Interviewer: The target is a DUF1492 domain-containing protein from Coprobacillaceae, possibly just one domain of it: MKNIMALTFRQKQEVLEQIFREYRRDKFNLKRLENKNFYPELNYGIVREGKQGYQSGKSKIEHYVEKKEELENKIDMFEEIVALLSEENQKIIIHEFMNQAPNNWWMDYYSRSTYYRMKSRAMEELLFYLNL

The starting binder is a nanobody, numbered sequentially along its chain: QVQLQESGGGLVQAGGSLRLSCAASGSTFKPVLMGWYRQAPGKEREQVAGILVADITEYADSVKGRFTISRDNDTVYLQMNSLKPEDTAVYYCAALPLLGPRGDDGYAYWGQGTQVTVSS

Here is the predicted structure of the unmutated complex.
């Protein structure tokens, strides 16, 4: 499958920035769900009452587990895709989109023209594995 | 699982306007690509417009300048202006979530459609 749309360098960057923003939001939400796991009252109503099916549908703990697992799976799949990148392209993606590296982190290593070609290829590889 | 629900179709006179809506639900990821297709009786389904994350849009030549696709969270809109009788069709919403399987047309999920009828 090829790209659905032809994208400029800036458009590729904007798409990836949005995707990584959503990834960071998902990681934040997972951390919130894990902190909620320290409130044991999520489970005790069903056991204390001793009634089967008192609440129709899902218990609070079942809902919590389903949301957490869904979020974990999404995060894990995204991280696996990033791990498919070549080692050099992973480095560029991580510095540019994950670690908020300084704008000039690459200047000790590469010329401007060389670096921008490398960045373009790194973004293209990631978009290819994302089916974009 | 993503569920898509279209609304906003109906009957309108030529030169008029309609706004279609499509709400996506059932995924914790926002779809990365959403779009509109249409199918007139006896014709193949054709792409009308698409919108990618970061609000990057694409239009069929036949609607360019008259239709506008836009997005607000998990809802996509199609503003249809200067409607013509040849715009008469069932309009379908489509979506692609990040990392999902997709069909030959590039989308994974489809709505049931909404009828748009443009009279002379």
């Amino acid at each position: 499958m090829k790209n659905i749309m032809a994208l400029t360098f800036r458009q590729k960057q904007e798409v990836l920035e949005q995707i990584f923003r959503e990834y960071r939001r998902d990681k934040f939400n997972l951390k919130r769900l894990e902190n909620k796991n320290f409130y044991p009252e999520l489970n005790y109503g069903i056991v204390r009452e001793g009634k089967q099916g008192y609440q129709s549908g899902k218990s609070k703990i079942e809902h919590y587990v389903e949301k957490k697992e869904e979020l974990e799976n999404k995060i894990d799949m995204f991280e696996e895709i990033v791990a498919l990148l070549s080692e050099e392209n992973q480095k560029i993606i991580i510095h540019e989109f994950m670690n908020q590296a300084p704008n000039n982190w690459w200047m000790d290593y590469y010329s401007r023209s060389t670096y921008y070609r490398m960045k373009s290829r790194a973004m293209e590889e990631l978009l290819f594995y994302l089916n974009l | 699982q993503v569920q898509l629900q279209e609304s906003g179709g109906g009957l309108v006179q030529a030169g008029g306007s309609l706004r279609l809506s499509c709400a996506a639900s059932g995924s914790t990821f926002k779809p990365v690509l959403m779009g509109w297709y249409r199918q007139a009786p006896g014709k193949e389904r054709e792409q009308v417009a698409g919108i990618l994350v970061a609000d990057i849009t694409e239009y069929a030549d036949s609607v360019k300048g008259r239709f506008t696709i836009s997005r607000d969270n998990d809802t996509v809109y199609l503003q249809m202006n200067s409607l013509k009788p040849e715009d008469t069709a069932v309009y379908y919403c489509a979506a692609l979530p990040l990392l999902g399987p997709r069909g030959d047309d590039g989308y994974a999920y489809w709505g049931q459609g909404t009828q748009v009828t443009v009279s002379s």

Where do they meet?

Designer: On a helical surface of the target, where hydrophobic V15, I19, M77, F78, I81 and L130 lie among polar residues, with loops from both chain ends alongside. The binder's CDR1 sits by target E22, D26, E70 and K74, CDR2 runs from L7 to Q18, and CDR3 covers the hydrophobic patch and reaches N131. All structures and outcomes here are computed, and none has been confirmed by experiment. Each variant is compared with the incumbent, the best design so far.

Interviewer: Briefly: L98F/L99Y in CDR3, and predicted binding?

Designer: Impairs it. F98 meets the same target residues as the leucine: I19, F78 and L130. Y99 gains a hydrogen bond to target D26 and touches K74 but leaves I81, while binder L52 loses target V15. The aromatics may fit this patch less well than the leucines.

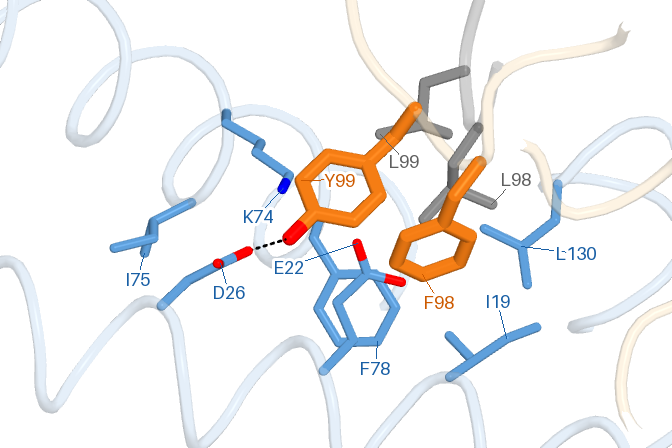
L98F/L99Y near target I19, D26, K74, F78 and L130, with old side chains gray, new ones orange and target residues blue. Here and below, any dashes link polar atoms that lie close in one sampled model; a bond that most other predictions lack is treated as absent in the text.

Interviewer: Is F29N/I56V/L98G, one change in each CDR, predicted to bind more tightly or more loosely?

Designer: Far more loosely, with no reliable placement on the target. Binder F29 lies against target D26 and K74, I56 against L7 and Q11, and L98 on the hydrophobic patch. Each change removes nonpolar surface, and glycine leaves no side chain at all, which plausibly adds up to the loss.

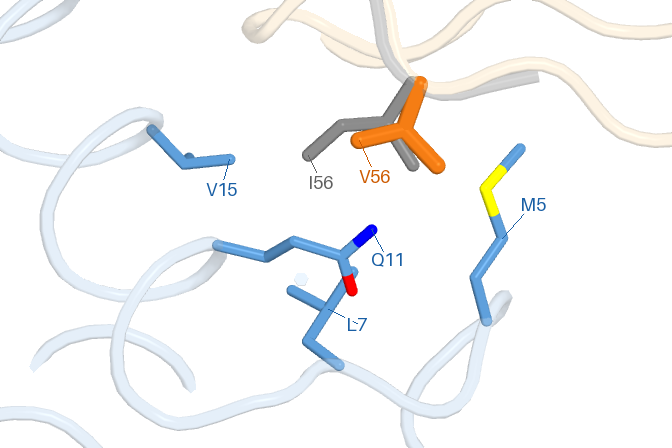
I56V overlaid on the incumbent's pose, near target M5, L7, Q11 and V15.

Interviewer: In the model, does L96S in CDR3 tighten or loosen the complex?

Designer: It tightens the modelled complex and becomes the incumbent. The leucine only grazes target N131, the serine makes no lasting contact, and binder F29 loses target K74. The contacts don't explain the gain.

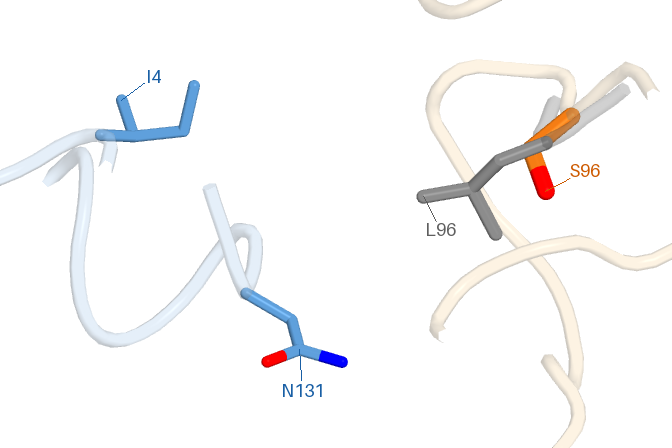
L96S near target I4 and N131.

Interviewer: T57D in CDR2 with R102N in CDR3: the predicted effect?

Designer: Impairs binding greatly. Binder R102 hydrogen-bonds to the backbone of target N131, and the shorter asparagine still bonds to that residue. D57 gives up threonine's faint touch on target M1, while binder A54 loses target V15 and I56 loses L7. Either the disturbed CDR2 or the missing arginine could be responsible.

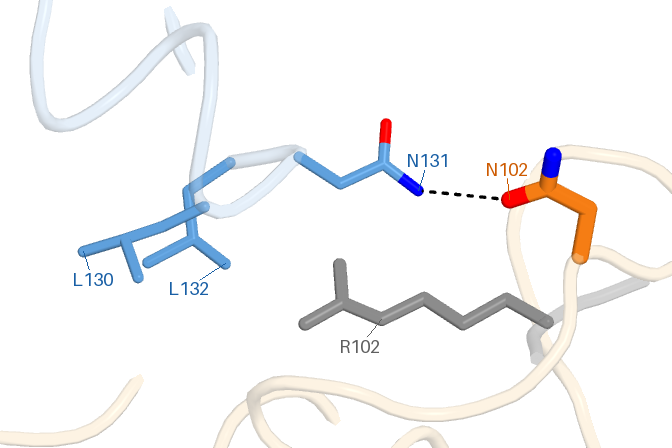
R102N near target L130, N131 and L132.

Interviewer: Should G50E/I51T/I56V, all in CDR2, bind more tightly or more loosely?

Designer: More loosely, by prediction. E50 gains a hydrogen bond to the backbone of target M1, while T51 loses a marginal contact with that residue. V56 keeps target Q11 and trades L7 for M1 and V15. A bond to a probably flexible chain end may be worth little.

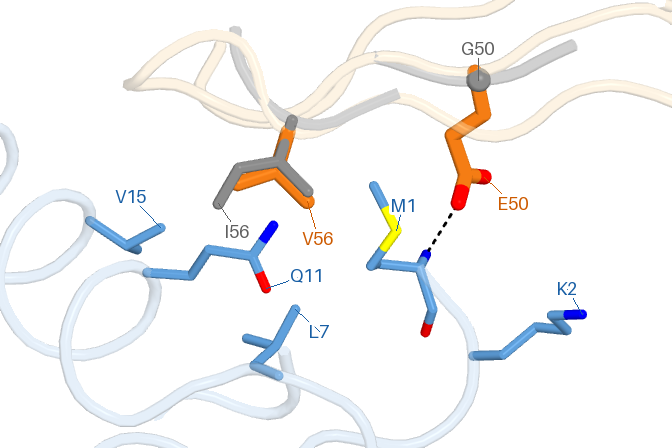
G50E and I56V near target M1, K2, L7, Q11 and V15.

Interviewer: What does the model make of L52S/E58F in CDR2 together with L98K?

Designer: A far looser complex, with no dependable pose. In the incumbent, binder L52 rests on target V15 and E58 on M1. Serine strips away hydrophobic surface, and lysine at 98 would bring a charge against target I19, F78 and L130. Both are plausible causes.

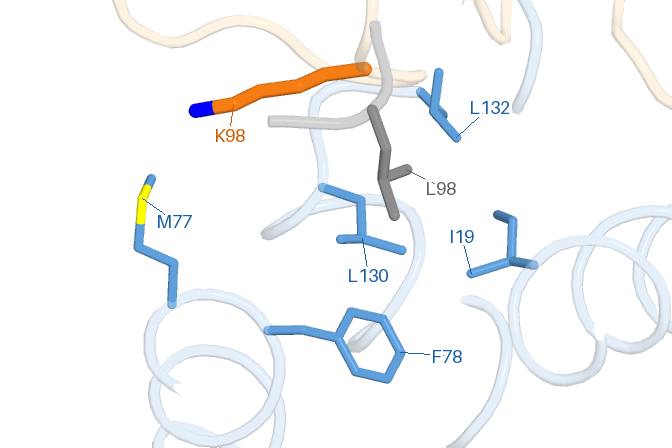
L98K overlaid on the incumbent's pose, near target I19, M77, F78, L130 and L132.

Interviewer: Briefly: K30E/A54H/L98N, across the three CDRs, and predicted binding?

Designer: Impairs it severely, and the model cannot settle on a pose. Binder K30 lies against target E22, so glutamate would pair like charges. Histidine may crowd target E14 and V15, where the small A54 fits, and asparagine puts a polar group on the hydrophobic patch.

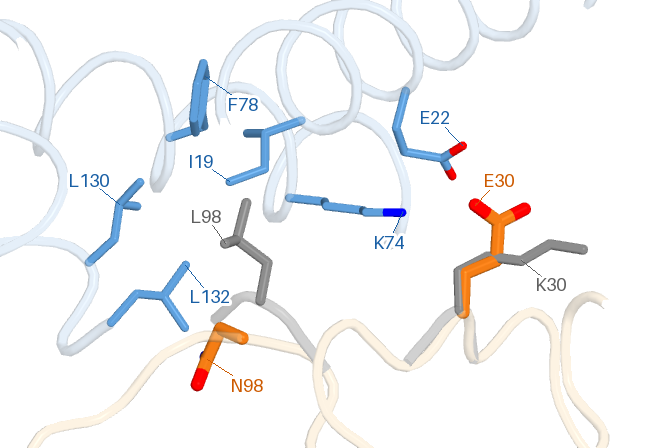
K30E and L98N overlaid on the incumbent's pose, near target I19, E22, F78 and L130.

Interviewer: Is G50A/V53F in CDR2, with S96L restoring the CDR3 leucine, expected to bind more tightly or more loosely?

Designer: More tightly in the prediction, so it is the new incumbent. V53 touches target V15 and Q18, whereas the larger F53 lies along Q18, I19 and E22. Binder F29 also gains target E70, L71 and K74. A50 and L96 only brush target M1 and L132. The ring's reach along the helix is an appealing explanation, but it isn't tested alone.

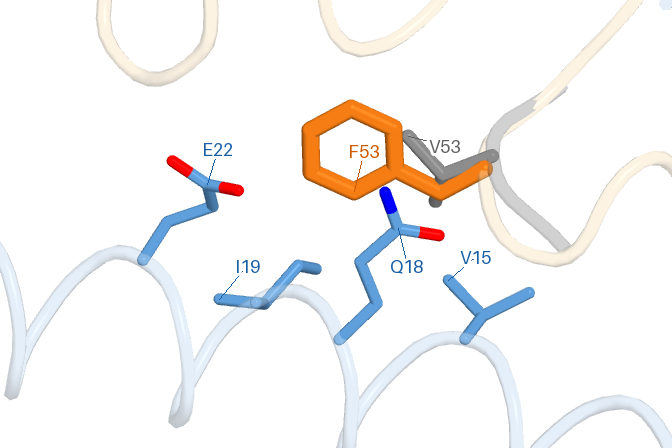
V53F near target V15, Q18, I19 and E22.

Interviewer: In the model, does K30R/L33Q in CDR1 tighten or loosen the complex?

Designer: It loosens the modelled complex greatly, leaving the pose uncertain. Binder K30 forms a salt bridge with target E22, close to the like-charged R25. Arginine keeps the charge but is bulkier, and glutamine replaces a leucine resting on target M1 with a polar group. I can't separate the two effects.

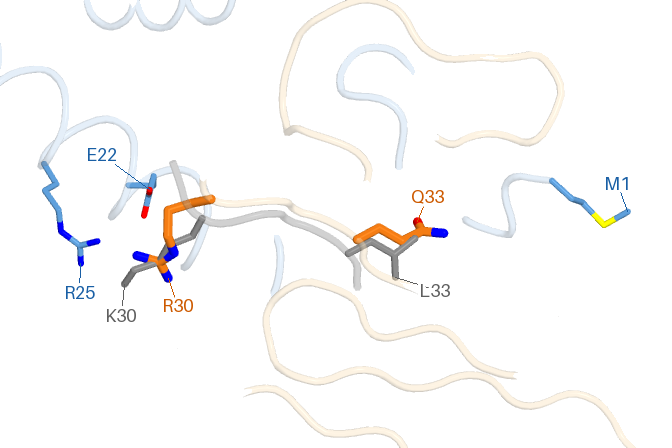
K30R/L33Q near target M1, E22 and R25.

Interviewer: L52V in CDR2 with R102K/Y107L in CDR3: the predicted effect?

Designer: Impairs binding heavily, with no trustworthy pose. Valine may be too short to span target M1 and V15 as L52 does, and lysine may not reproduce R102's bond to target N131. Binder Y107 has no consistent target contact, though it could support its loop.

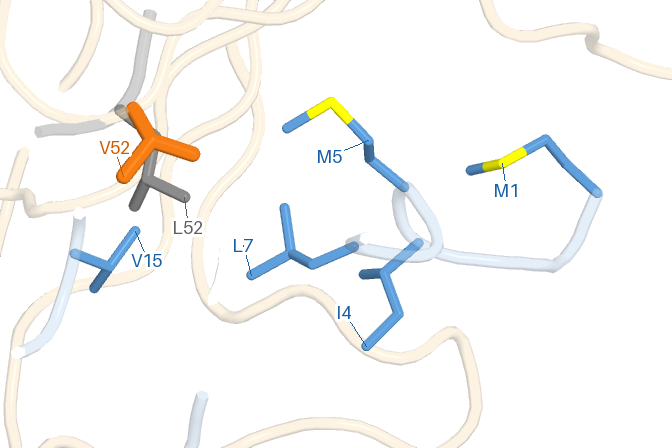
L52V near target M1, I4, M5, L7 and V15.

Interviewer: Should F29W in CDR1 with L96P/L99E in CDR3 bind more tightly or more loosely?

Designer: Far more loosely, says the model, which finds no convincing arrangement. Glutamate would put a charge where binder L99 covers target M77 and F78. Proline could bend CDR3, although L96 itself hardly meets the target, and tryptophan enlarges a ring already surrounded by target D26, E70, L71 and K74.

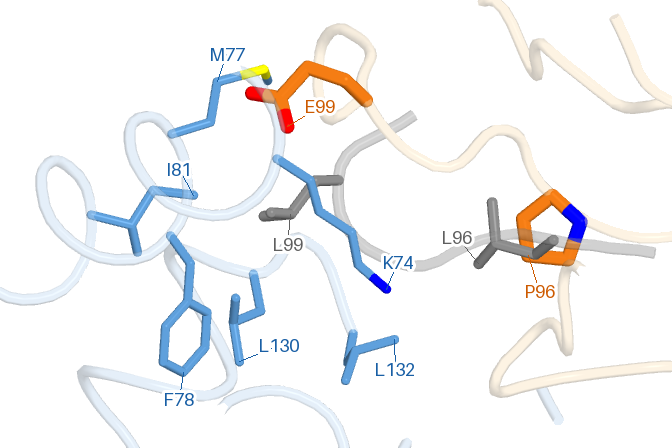
L96P and L99E overlaid on the incumbent's pose, near target M77, F78, I81, L130 and L132.

Interviewer: Does F29M alone tighten or loosen the modelled complex?

Designer: Neither; predicted binding is about the same, and the incumbent stays. Methionine keeps target K74 but gives up D26, E70 and L71. Those extra contacts of the ring apparently contribute little.

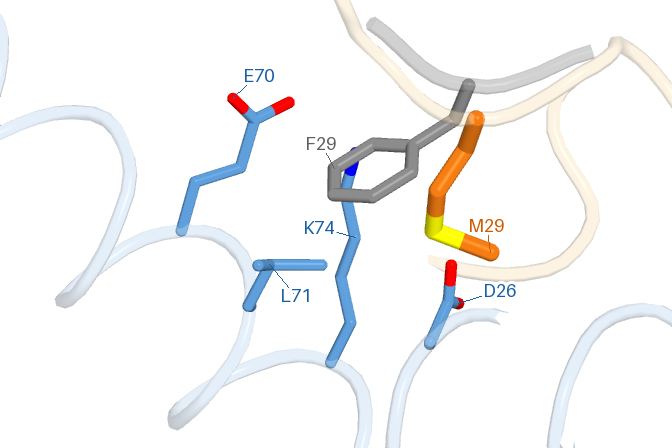
F29M near target D26, E70, L71 and K74.

Interviewer: Briefly: K30I/F53L/G103P, one per CDR, and predicted binding?

Designer: Impairs it, and the pose shifts. I30 still touches target E22, without the salt bridge. L53 keeps target Q18 and I19 but swaps E22 for V15, and position 103 stays clear of the target. Binder T28 gains a backbone hydrogen bond to target K74, while binder L52 loses target V15. With everything moving, no single change can be blamed.

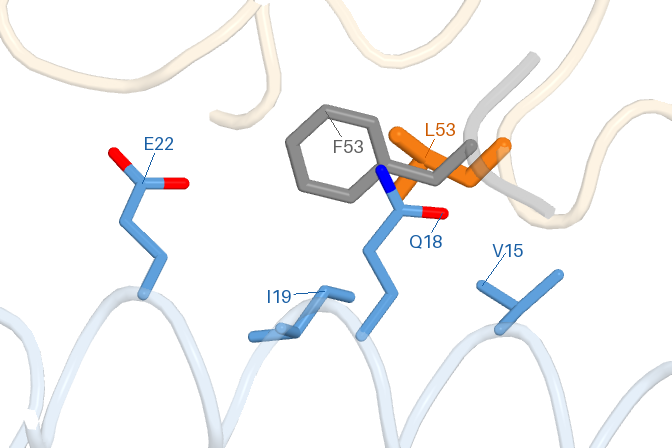
F53L near target V15, Q18, I19 and E22.

Interviewer: Is L99W/R102S in CDR3 predicted to bind more tightly or more loosely?

Designer: Far more loosely. W99 keeps target M77 and F78 and adds K74, but S102 loses the arginine's hydrogen bond and scarcely reaches target N131. Binder F29 also leaves target E70 and L71. The lost bond may matter, or the tryptophan may be too bulky.

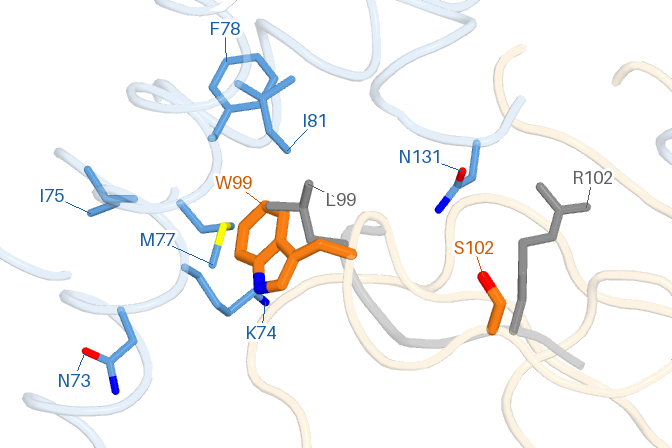
L99W/R102S near target K74, M77, F78, I81 and N131.

Interviewer: In the model, does K30P in CDR1 with G100S in CDR3 tighten or loosen the complex?

Designer: It tightens the modelled complex and takes over as incumbent. P30 stays against target E22, giving up the salt bridge but also removing a positive charge near target R25. S100 lightly touches target N131, where glycine makes no regular contact. Binder L33 and I56 gain target I4, though I56 loses L7 and L99 loses F78. Both changes could stiffen their loops, but neither is isolated.

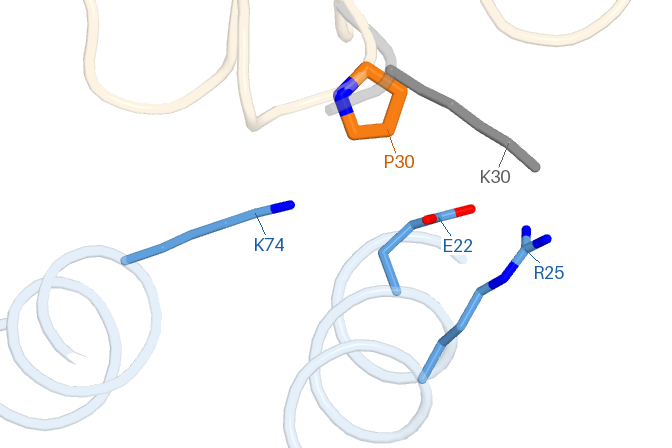
K30P near target E22, R25 and K74.

Interviewer: Y59M, at the end of CDR2: the predicted effect?

Designer: Impairs binding greatly. Both side chains merely graze target M1. Yet binder A54 loses target E14, V15 and its backbone hydrogen bond to Q18, and binder D55 comes near the like-charged target E14. I infer that the tyrosine helps hold CDR2 in position.

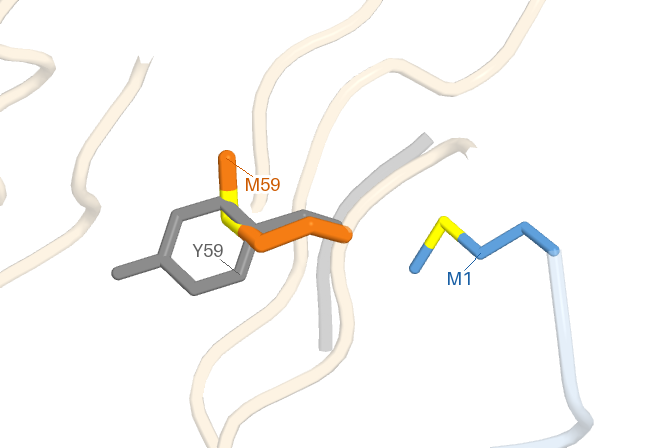
Y59M near target M1.

Interviewer: Should V32R in CDR1 with F53N in CDR2 bind more tightly or more loosely?

Designer: Far more loosely in the prediction, with no credible pose. Arginine puts a long, charged side chain where binder V32 meets target L132, and asparagine removes the ring lying along target Q18, I19 and E22. Both probably sacrifice nonpolar contact.

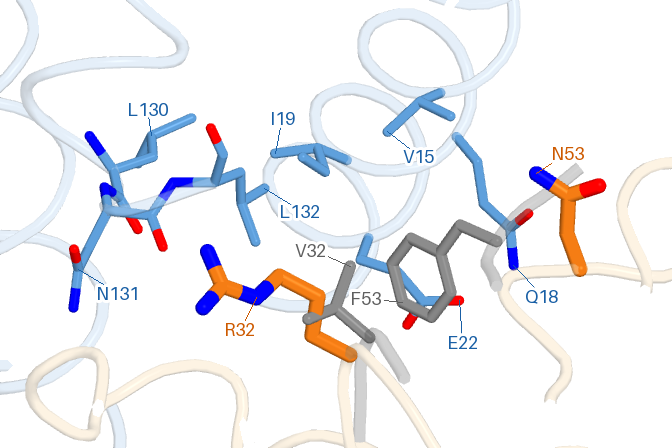
V32R/F53N overlaid on the incumbent's pose, near target Q18, I19, E22 and L132.

Interviewer: Does L52K/T57R/Y59D in CDR2 tighten or loosen the modelled complex?

Designer: It loosens it greatly, and the predicted placement is unreliable. Binder L52 now sits among target I4, M5, L7 and V15, an unfavorable setting for lysine's charge. T57 only skims target I4, but the variant also removes Y59, whose replacement is costly even alone.

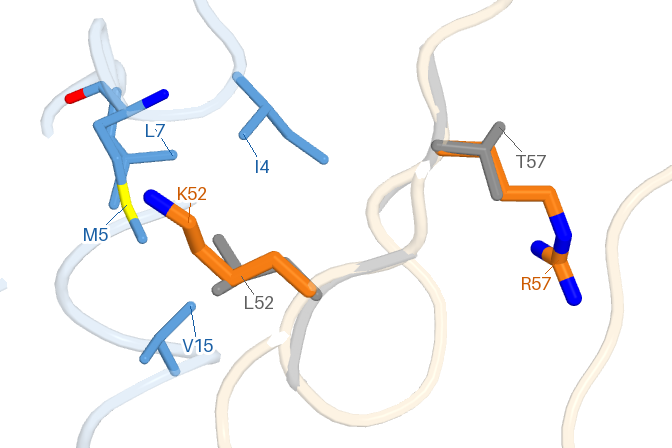
L52K and T57R overlaid on the incumbent's pose, near target I4, M5, L7 and V15.

Interviewer: Which design is best overall?

Designer: The one carrying K30P/G50A/V53F/G100S, with L96 back as it began. It is predicted to bind far better than the start, with a confidently modelled interface: QVQLQESGGGLVQAGGSLRLSCAASGSTFPPVLMGWYRQAPGKEREQVAAILFADITEYADSVKGRFTISRDNDTVYLQMNSLKPEDTAVYYCAALPLLSPRGDDGYAYWGQGTQVTVSS

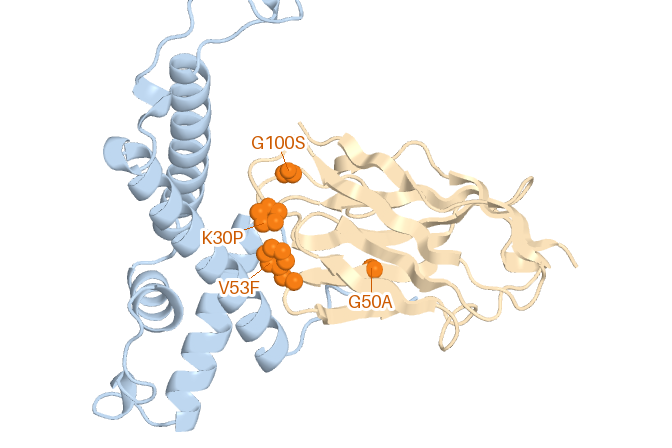
The final complex, with the target pale blue, the binder pale orange and side chains that differ from the start as orange spheres.

Interviewer: What does this target want from a binder?

Designer: The predictions favor hydrophobic side chains of the right size. That means leucine at binder 52 against target I4, M5, L7 and V15, and leucines at 98 and 99 over target I19, M77, I81 and L130. They favor phenylalanine at 53 along the Q18 to E22 helix, with a small alanine at 54, whose backbone bonds to Q18.

Around that core, they favor arginine at binder 102 for the backbone of target N131, proline at 30 together with serine at 100, and tyrosine at 59, probably as support for CDR2. Position 29 accepts methionine as well as phenylalanine.

Variants with charged or polar residues at binder 52, 53 or 98, a charge at 99, or aromatics at 98 or 99 all fare worse in the model, and added hydrogen bonds don't rescue them. Most of that evidence comes from combined changes, so the overall pattern is firmer than the case for any one residue.